Designing a minibinder against a spore coat protein U domain

The target is a spore coat protein U domain-containing protein from Gammaproteobacteria: MAKTTSLLQGIAVALLGSLAASPQQATAAVIADHSGTICKNYNASDVSYIDYYSNGTVSKKSTSTLVVCPLARNTSGVNGAYVYVDLSHSGTLATTCTAYSYSYTGVLKASGSKTFTGSGFGELSISLVGAGKSDAWSNYSVICTIPGGSAARVLGVALLEQ

The starting binder, our first working design, is: QSLETRLEETFQRMRRIQALLDYGLNVPPTEGDWKSEILAEVVGGEDVDESSNSLSPSAQAKLRKKLRELQEEFAEVARQLQEERAREQQQ

This is the structural model for those sequences.
């Protein structure tokens, strides 16, 4: 039993409906932001190397470390999303992230990969956009290979659904 | 330009402006010269003090104003995209 009270159908009541359907609702509908503290060790053996801070996650392992980050959705759209990973490097380093869209049954719908090379703040934008790149119940995740030594921090991950 | 491309570009500009507000001139340029382009377009040369690596209060106010304008544009583009998707579903 789905009823959709479209705020856009209030065009005849548009002046009030338009204000109610203004930027806040549209922004909340397509964007989902998550702290990097939701990321965890990909490999079980790495659990003791992951440190969690209020603004993100690092690895103190002596070598690079895989972390995995789940991303909750705010929509049931079927046209995929852009996936963003925000990173901080304490020196000139490289972090590679791969974003995934899976059906609820575990079937891959889309994937893409990008690398941030540099120092300081960086943002990756990974496109998983396209018809059928998501379904109404699909989910997203990101796996990053981050430098160790607490030298790279995943600050956050985000979805911009299409 | 497609609505999808406009949506993503508007989103990216808002995030870049927020990064400038948070880090000032210490935001490193990684893809093109977006820092200089935003500063020239939104702030202008008169309000940028490169010697201090920080943004003046006037520059910050201009960036916050532009951020609000972009938030409004983002919401309108998102609304238009939702309408376009609804029409496509009826066809």
């Amino acid at each position: 039993m789905a009823k959709t009270t479209s705020l856009l159908q209030g065009i005849a009541v548009a002046l009030l409906g338009s204000l109610a359907a203004s930027p806040q609702q549209a922004t909340a509908a397509v964007i989902a932001d998550h702290s990097g503290t939701i990321c965890k060790n990909y490999n079980a053996s790495d659990v003791s190397y992951i440190d969690y801070y209020s603004n993100g996650t690092v690895s103190k392992k002596s070598t690079s470390t895989l972390v995995v980050c789940p991303l909750a959705r705010n929509t049931s759209g079927v046209n995929g999303a852009y996936v963003y990973v925000d990173l901080s490097h304490s020196g000139t380093l490289a972090t590679t992230c791969t974003a995934y869209s899976y059906s609820y049954t575990g079937v891959l719908k889309a994937s893409g990969s990008k690398t941030f090379t540099g120092s300081g703040f960086g943002e990756l934008s990974i496109s998983l956009v396209g018809a059928g790149k998501s379904d109404a119940w699909s989910n997203y995740s990101v796996i990053c290979t981050i430098p160790g030594g607490s030298a790279a921090r995943v600050l956050g991950v985000a979805l911009l659904e299409q | 330009q497609s609505l999808e491309t406009r949506l993503e570009e508007t989103f990216q500009r808002m995030r870049r402006i927020q990064a400038l507000l948070d880090y000032g001139l210490n935001v490193p340029p990684t893809e093109g010269d977006w820092k200089s382009e935003i500063l020239a377009e939104v702030v202008g040369g008169e309000d940028v003090d490169e010697s201090s690596n920080s943004l003046s209060p006037s520059a910050q106010a201009k960036l916050r104003k532009k951020l609000r304008e972009l938030q409004e544009e983002f919401a309108e583009v998102a609304r238009q995209l939702q309408e376009e998707r609804a029409r496509e579903q009826q066809q």

All structures and binding outcomes here are computed predictions, not measurements.

Binder Q8 replaces E8 in the first mutant. That helix 1 glutamate rests against target Y82 and L160 and hydrogen-bonds to Y84. Following E8->Q, how does the binder compare with the working design?

Result: It is predicted to bind better, and the change stays. Glutamine makes the same contacts, so the gain may come from removing a charge beside aromatic and aliphatic side chains.

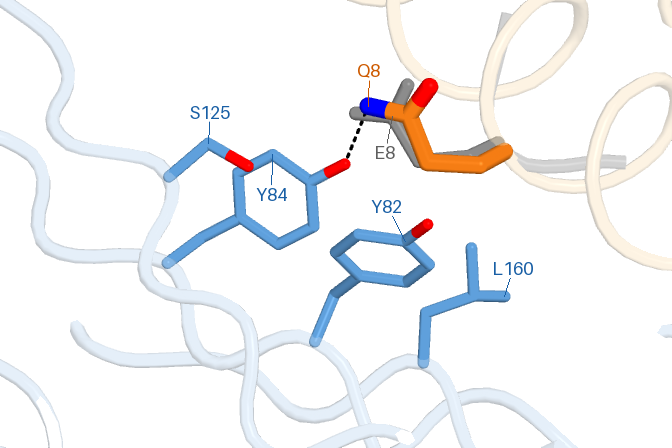
E8->Q, with the old side chain gray, the new one orange, and target Y82, Y84 and L160 blue. These views use one predicted model apiece and draw its polar contacts as dashes; the text follows the consensus of the predictions, so the two can differ.

Binder R15 forms salt bridges with target D33, D86 and E123, while loop residue P28 only grazes target S119 and F121. How does a mutant with R15->K and P28->N compare in affinity?

Result: It outperforms the working design in the model, and both changes carry forward. K15 loses the bridge to target D33 but meets Y84. N28 lies against target F116 and makes a backbone hydrogen bond with F121, while binder N26, V27 and T30 also gain contacts. The newly engaged loop may explain the gain, though this mutant does not separate the changes.

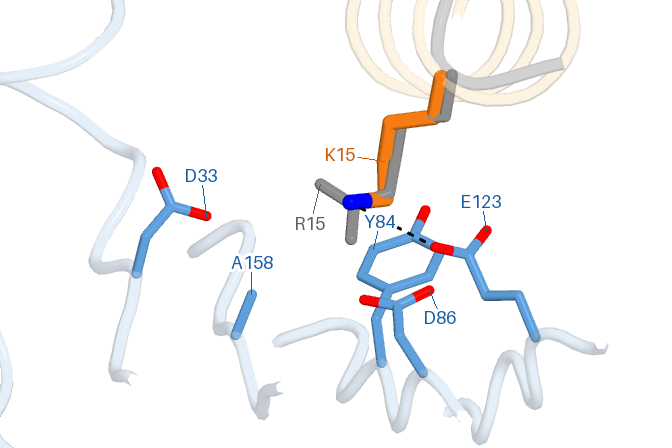
R15->K among target D33, Y84, D86 and E123.

What does N28->T do to affinity, given that binder N28 now touches target F116 and pairs with the F121 backbone?

Result: It raises predicted affinity and is kept. Threonine preserves both contacts and adds a hydrogen bond to the backbone of target S119. That bond, or the fit of a shorter side chain, may help.

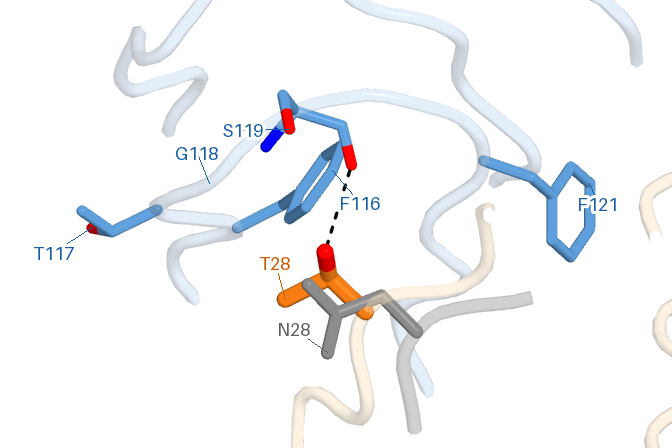
N28->T beside target F116, S119 and F121.

Binder L7, in helix 1, only brushes target V30, L160 and Q162. Should L7->Y go into the next round?

Result: No; it seems to undermine modelled binding. Tyrosine contacts target L160, E161 and Q162 and hydrogen-bonds to the E161 backbone. However, binder Q8 loses target L160, and binder R85 loses its bond to target Q162. The larger ring may displace more than it adds.

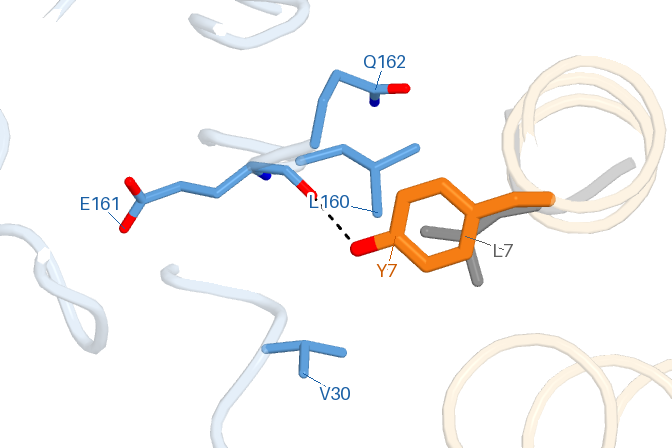
L7->Y near target V30, L160, E161 and Q162.

Binder K15 touches target Y84 and bridges to D86 and E123, while binder V27 leans on target F121. Are K15->N and V27->L together likely to make the binder stickier?

Result: No, it is predicted to be far less sticky. The model cannot place this mutant reliably, so its contacts are unknown. A short, neutral asparagine would forfeit the salt bridges, but the leucine could also contribute.

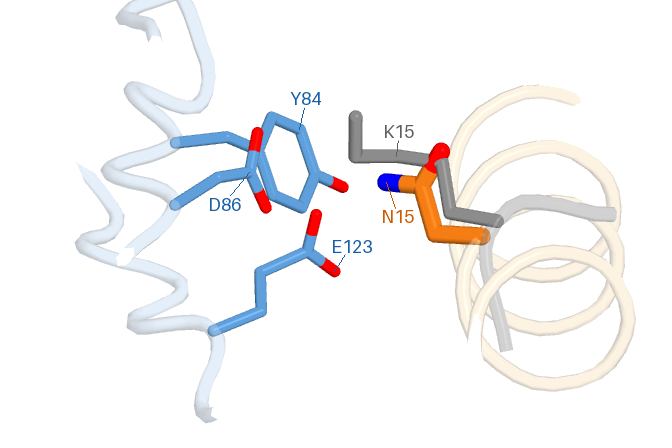
K15->N laid onto the earlier design's pose, with target Y84, D86 and E123.

Binder Y23, in helix 1, sits against target F121. Following Y23->F, how does binding compare?

Result: The mutant is predicted to bind comparably, and Y23 stays. Phenylalanine still meets target F121, and binder T30 picks up target G122. The hydroxyl appears dispensable.

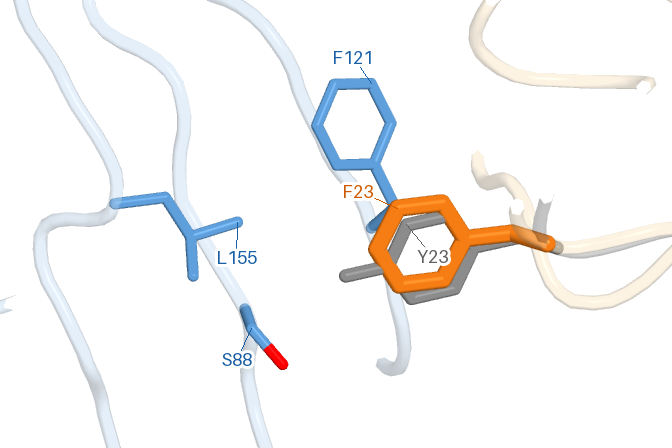
Y23->F with target S88, F121 and L155.

Binder F74, in helix 3, nestles against target T27, I31 and L160. How does the F74->M mutant measure up?

Result: Its predicted affinity falls far short of the working design's. Methionine reaches only target T27, and binder R85 loses its bond to target Q162. A flexible chain probably cannot fill this hydrophobic patch as the broad ring does.

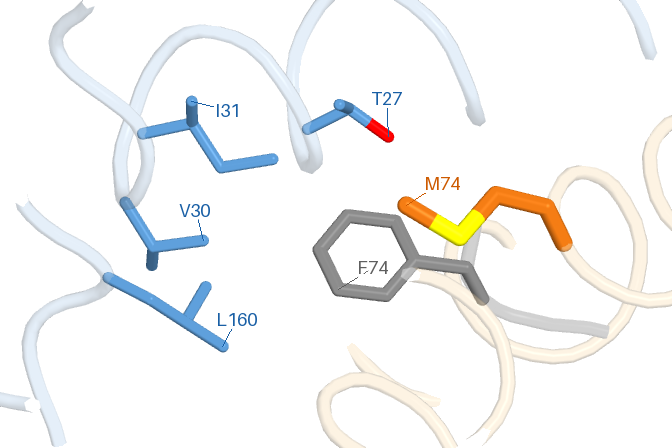
F74->M facing target T27, V30, I31 and L160.

In the loop, binder T30 touches target F116 and L124 and hydrogen-bonds to the E123 backbone. What does T30->V do to affinity?

Result: It raises computed affinity and joins the working design. Valine gives up the hydrogen bond but keeps both hydrophobic neighbours, which probably favor a methyl group over a hydroxyl.

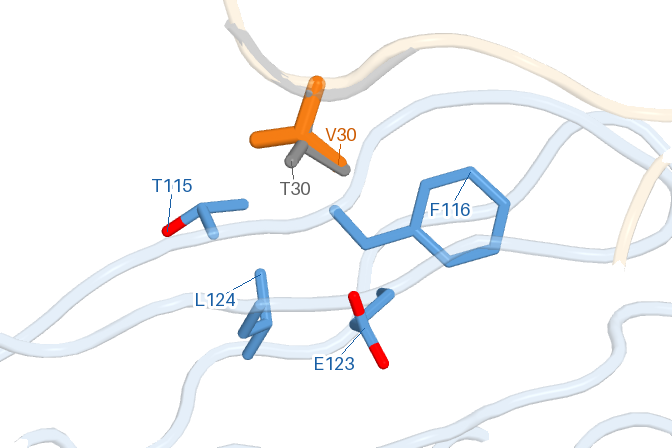
T30->V beside target F116, E123 and L124.

Binder T28 touches target F116 and bonds to the S119 and F121 backbones, while binder V30 rests on target F116 and L124. Should T28->A and V30->D go forward together?

Result: No; they seem to undermine predicted binding severely. A28 loses only the bond to target S119, while D30 leaves the hydrophobic pair and just skims target E123 and S125. A negative charge beside nonpolar and acidic residues is a plausible cause, though the changes are not tested apart.

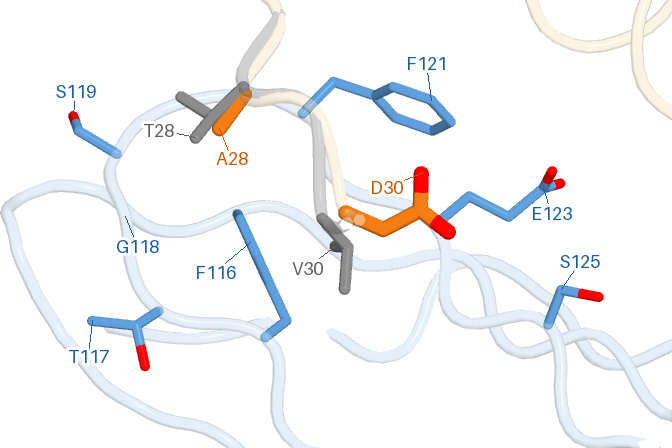
T28->A and V30->D with target F116, S119, F121, E123 and S125.

Binder A19 touches target F121 from helix 1, while binder R79, in helix 3, has no lasting contact. Are A19->V and R79->V likely to make the binder stickier?

Result: No, the model suggests it is less sticky. V19 still meets target F121, V79 reaches target P23, and binder F74 gains target V30. Yet binder N26 and V27 both lose target F121. Extra bulk at position 19 may crowd the loop, but either change could be responsible.

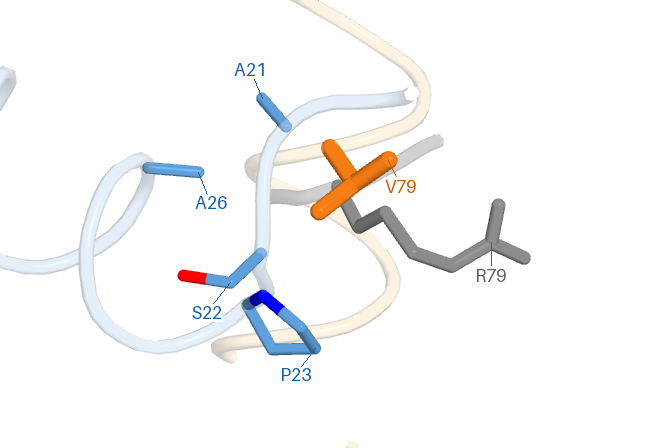
R79->V near target A21, S22, P23 and A26.

Binder N26 makes a backbone-to-backbone hydrogen bond with target F121. Following N26->V, how does the binder fare?

Result: It is predicted to bind worse than the working design. The bond survives, so the contacts do not explain the loss. Branched valine may suit the loop's shape less well.

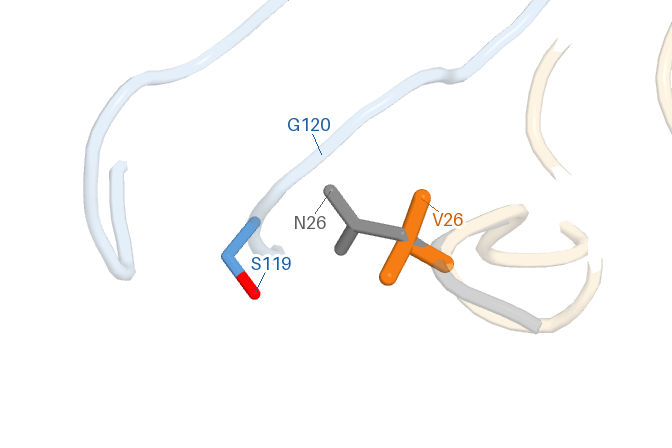
N26->V beside target S119 and G120.

Binder R85, in helix 3, hydrogen-bonds to the backbone of target Q162. How does the R85->V mutant compare in affinity?

Result: It falls short in the prediction. Valine makes no lasting contact, presumably because it lacks both arginine's reach and its side-chain hydrogen-bond donors.

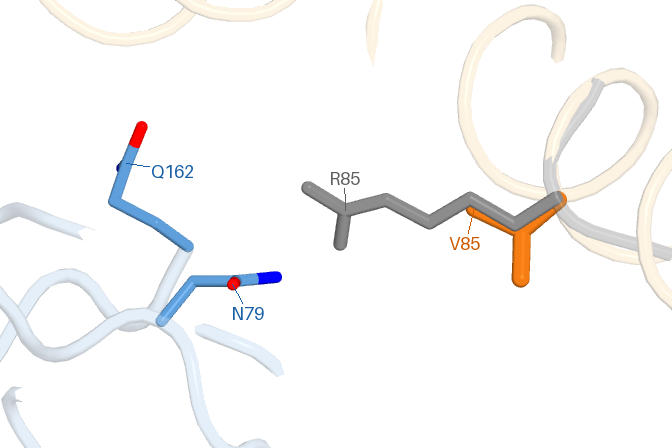
R85->V with target N79 and Q162.

Binder K15 lies against target Y84 and E123 and forms salt bridges with D86 and E123. What does K15->R, a return to the starting residue, do to affinity?

Result: It raises predicted affinity and is adopted. Arginine gives up target Y84 but regains D33, its broad charged group apparently serving three acids better than lysine can. This suggests that the earlier paired gain came from P28->N.

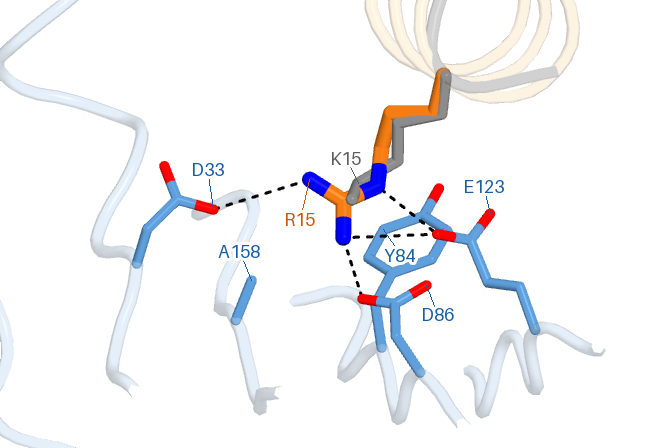
K15->R among target D33, Y84, D86 and E123.

Binder T28 contacts target F116, S119 and F121, while binder E31 lies along target K114 and forms a salt bridge with it. Should T28->A and E31->D enter the next round?

Result: Optional; modelled binding seems unaffected, and the working design stays as it is. A28 loses the bond to target S119, and D31 keeps only the salt bridge. Unless the changes offset each other, neither lost contact matters much, which points to V30->D in the earlier large drop.

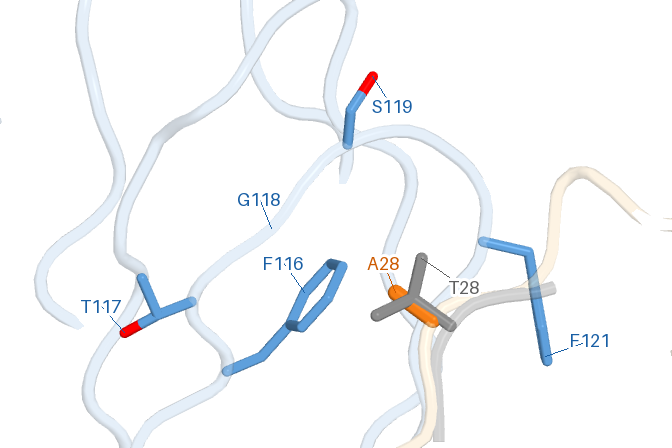
T28->A beside target F116, S119 and F121.

Binder P29 sits in the loop without consistently touching the target. Is P29->G likely to make the binder stickier?

Result: No, it is expected to be less sticky. Glycine makes no stable contact either, and binder L7 even gains target L160, so contacts offer no explanation. Proline may hold the loop in a shape that flexible glycine cannot maintain.

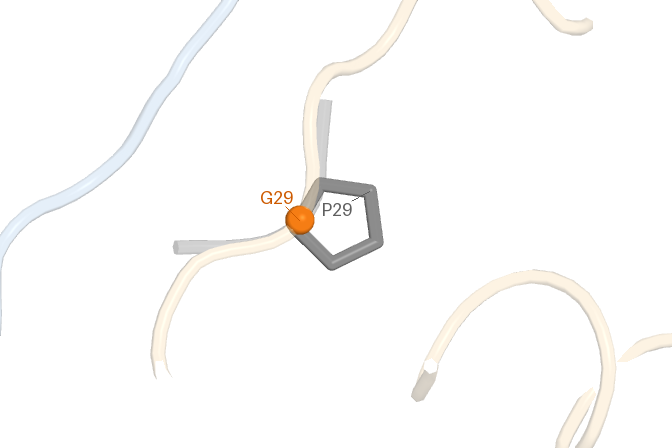
P29->G, with no target residue close enough to draw.

Binder A78, in helix 3, rests on target T27. Following A78->G, how does binding compare?

Result: It is predicted to be comparable, and A78 stays. Glycine scarcely reaches target T27, suggesting that this small contact contributes little.

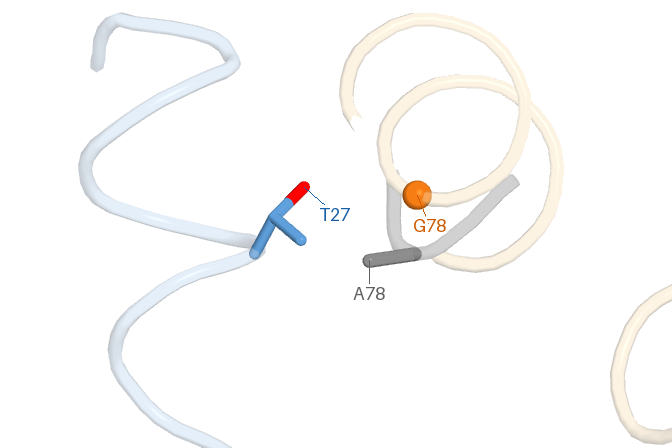
A78->G next to target T27.

The best design overall carries E8->Q, P28->T and T30->V and is predicted to bind far better than the start, with a confidently modelled interface: QSLETRLQETFQRMRRIQALLDYGLNVTPVEGDWKSEILAEVVGGEDVDESSNSLSPSAQAKLRKKLRELQEEFAEVARQLQEERAREQQQ

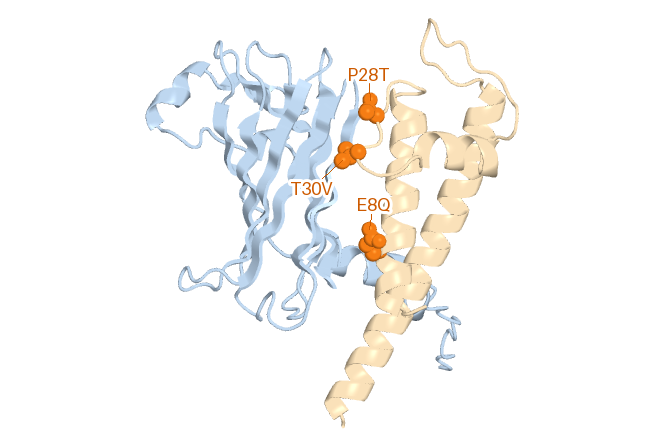
The final complex, with the target pale blue, the binder pale orange, and side chains that differ from the start as orange spheres.

The predictions favor a binder that covers target I31 and L160 with aromatic rings, especially F74, joined by the untested F11. Nearby, they prefer neutral Q8 against target Y82 and Y84, R15 spanning target D33, D86 and E123, and long R85 reaching the backbone of target Q162.

Around target F121, they favor binder A19, either tyrosine or phenylalanine at 23, and a loop that bonds through the backbones of N26 and T28. That loop does best with proline at 29 and nonpolar valine at 30 against target F116 and L124, while an acid at 31 pairs with target K114.

The predictions argue against losing the ring at binder position 74 or placing tyrosine at 7, valine at 26 or 85, or glycine at 29. Less certainly, since these changes come in pairs, they also discourage a short neutral residue at 15, extra bulk at 19 and a negative charge at 30.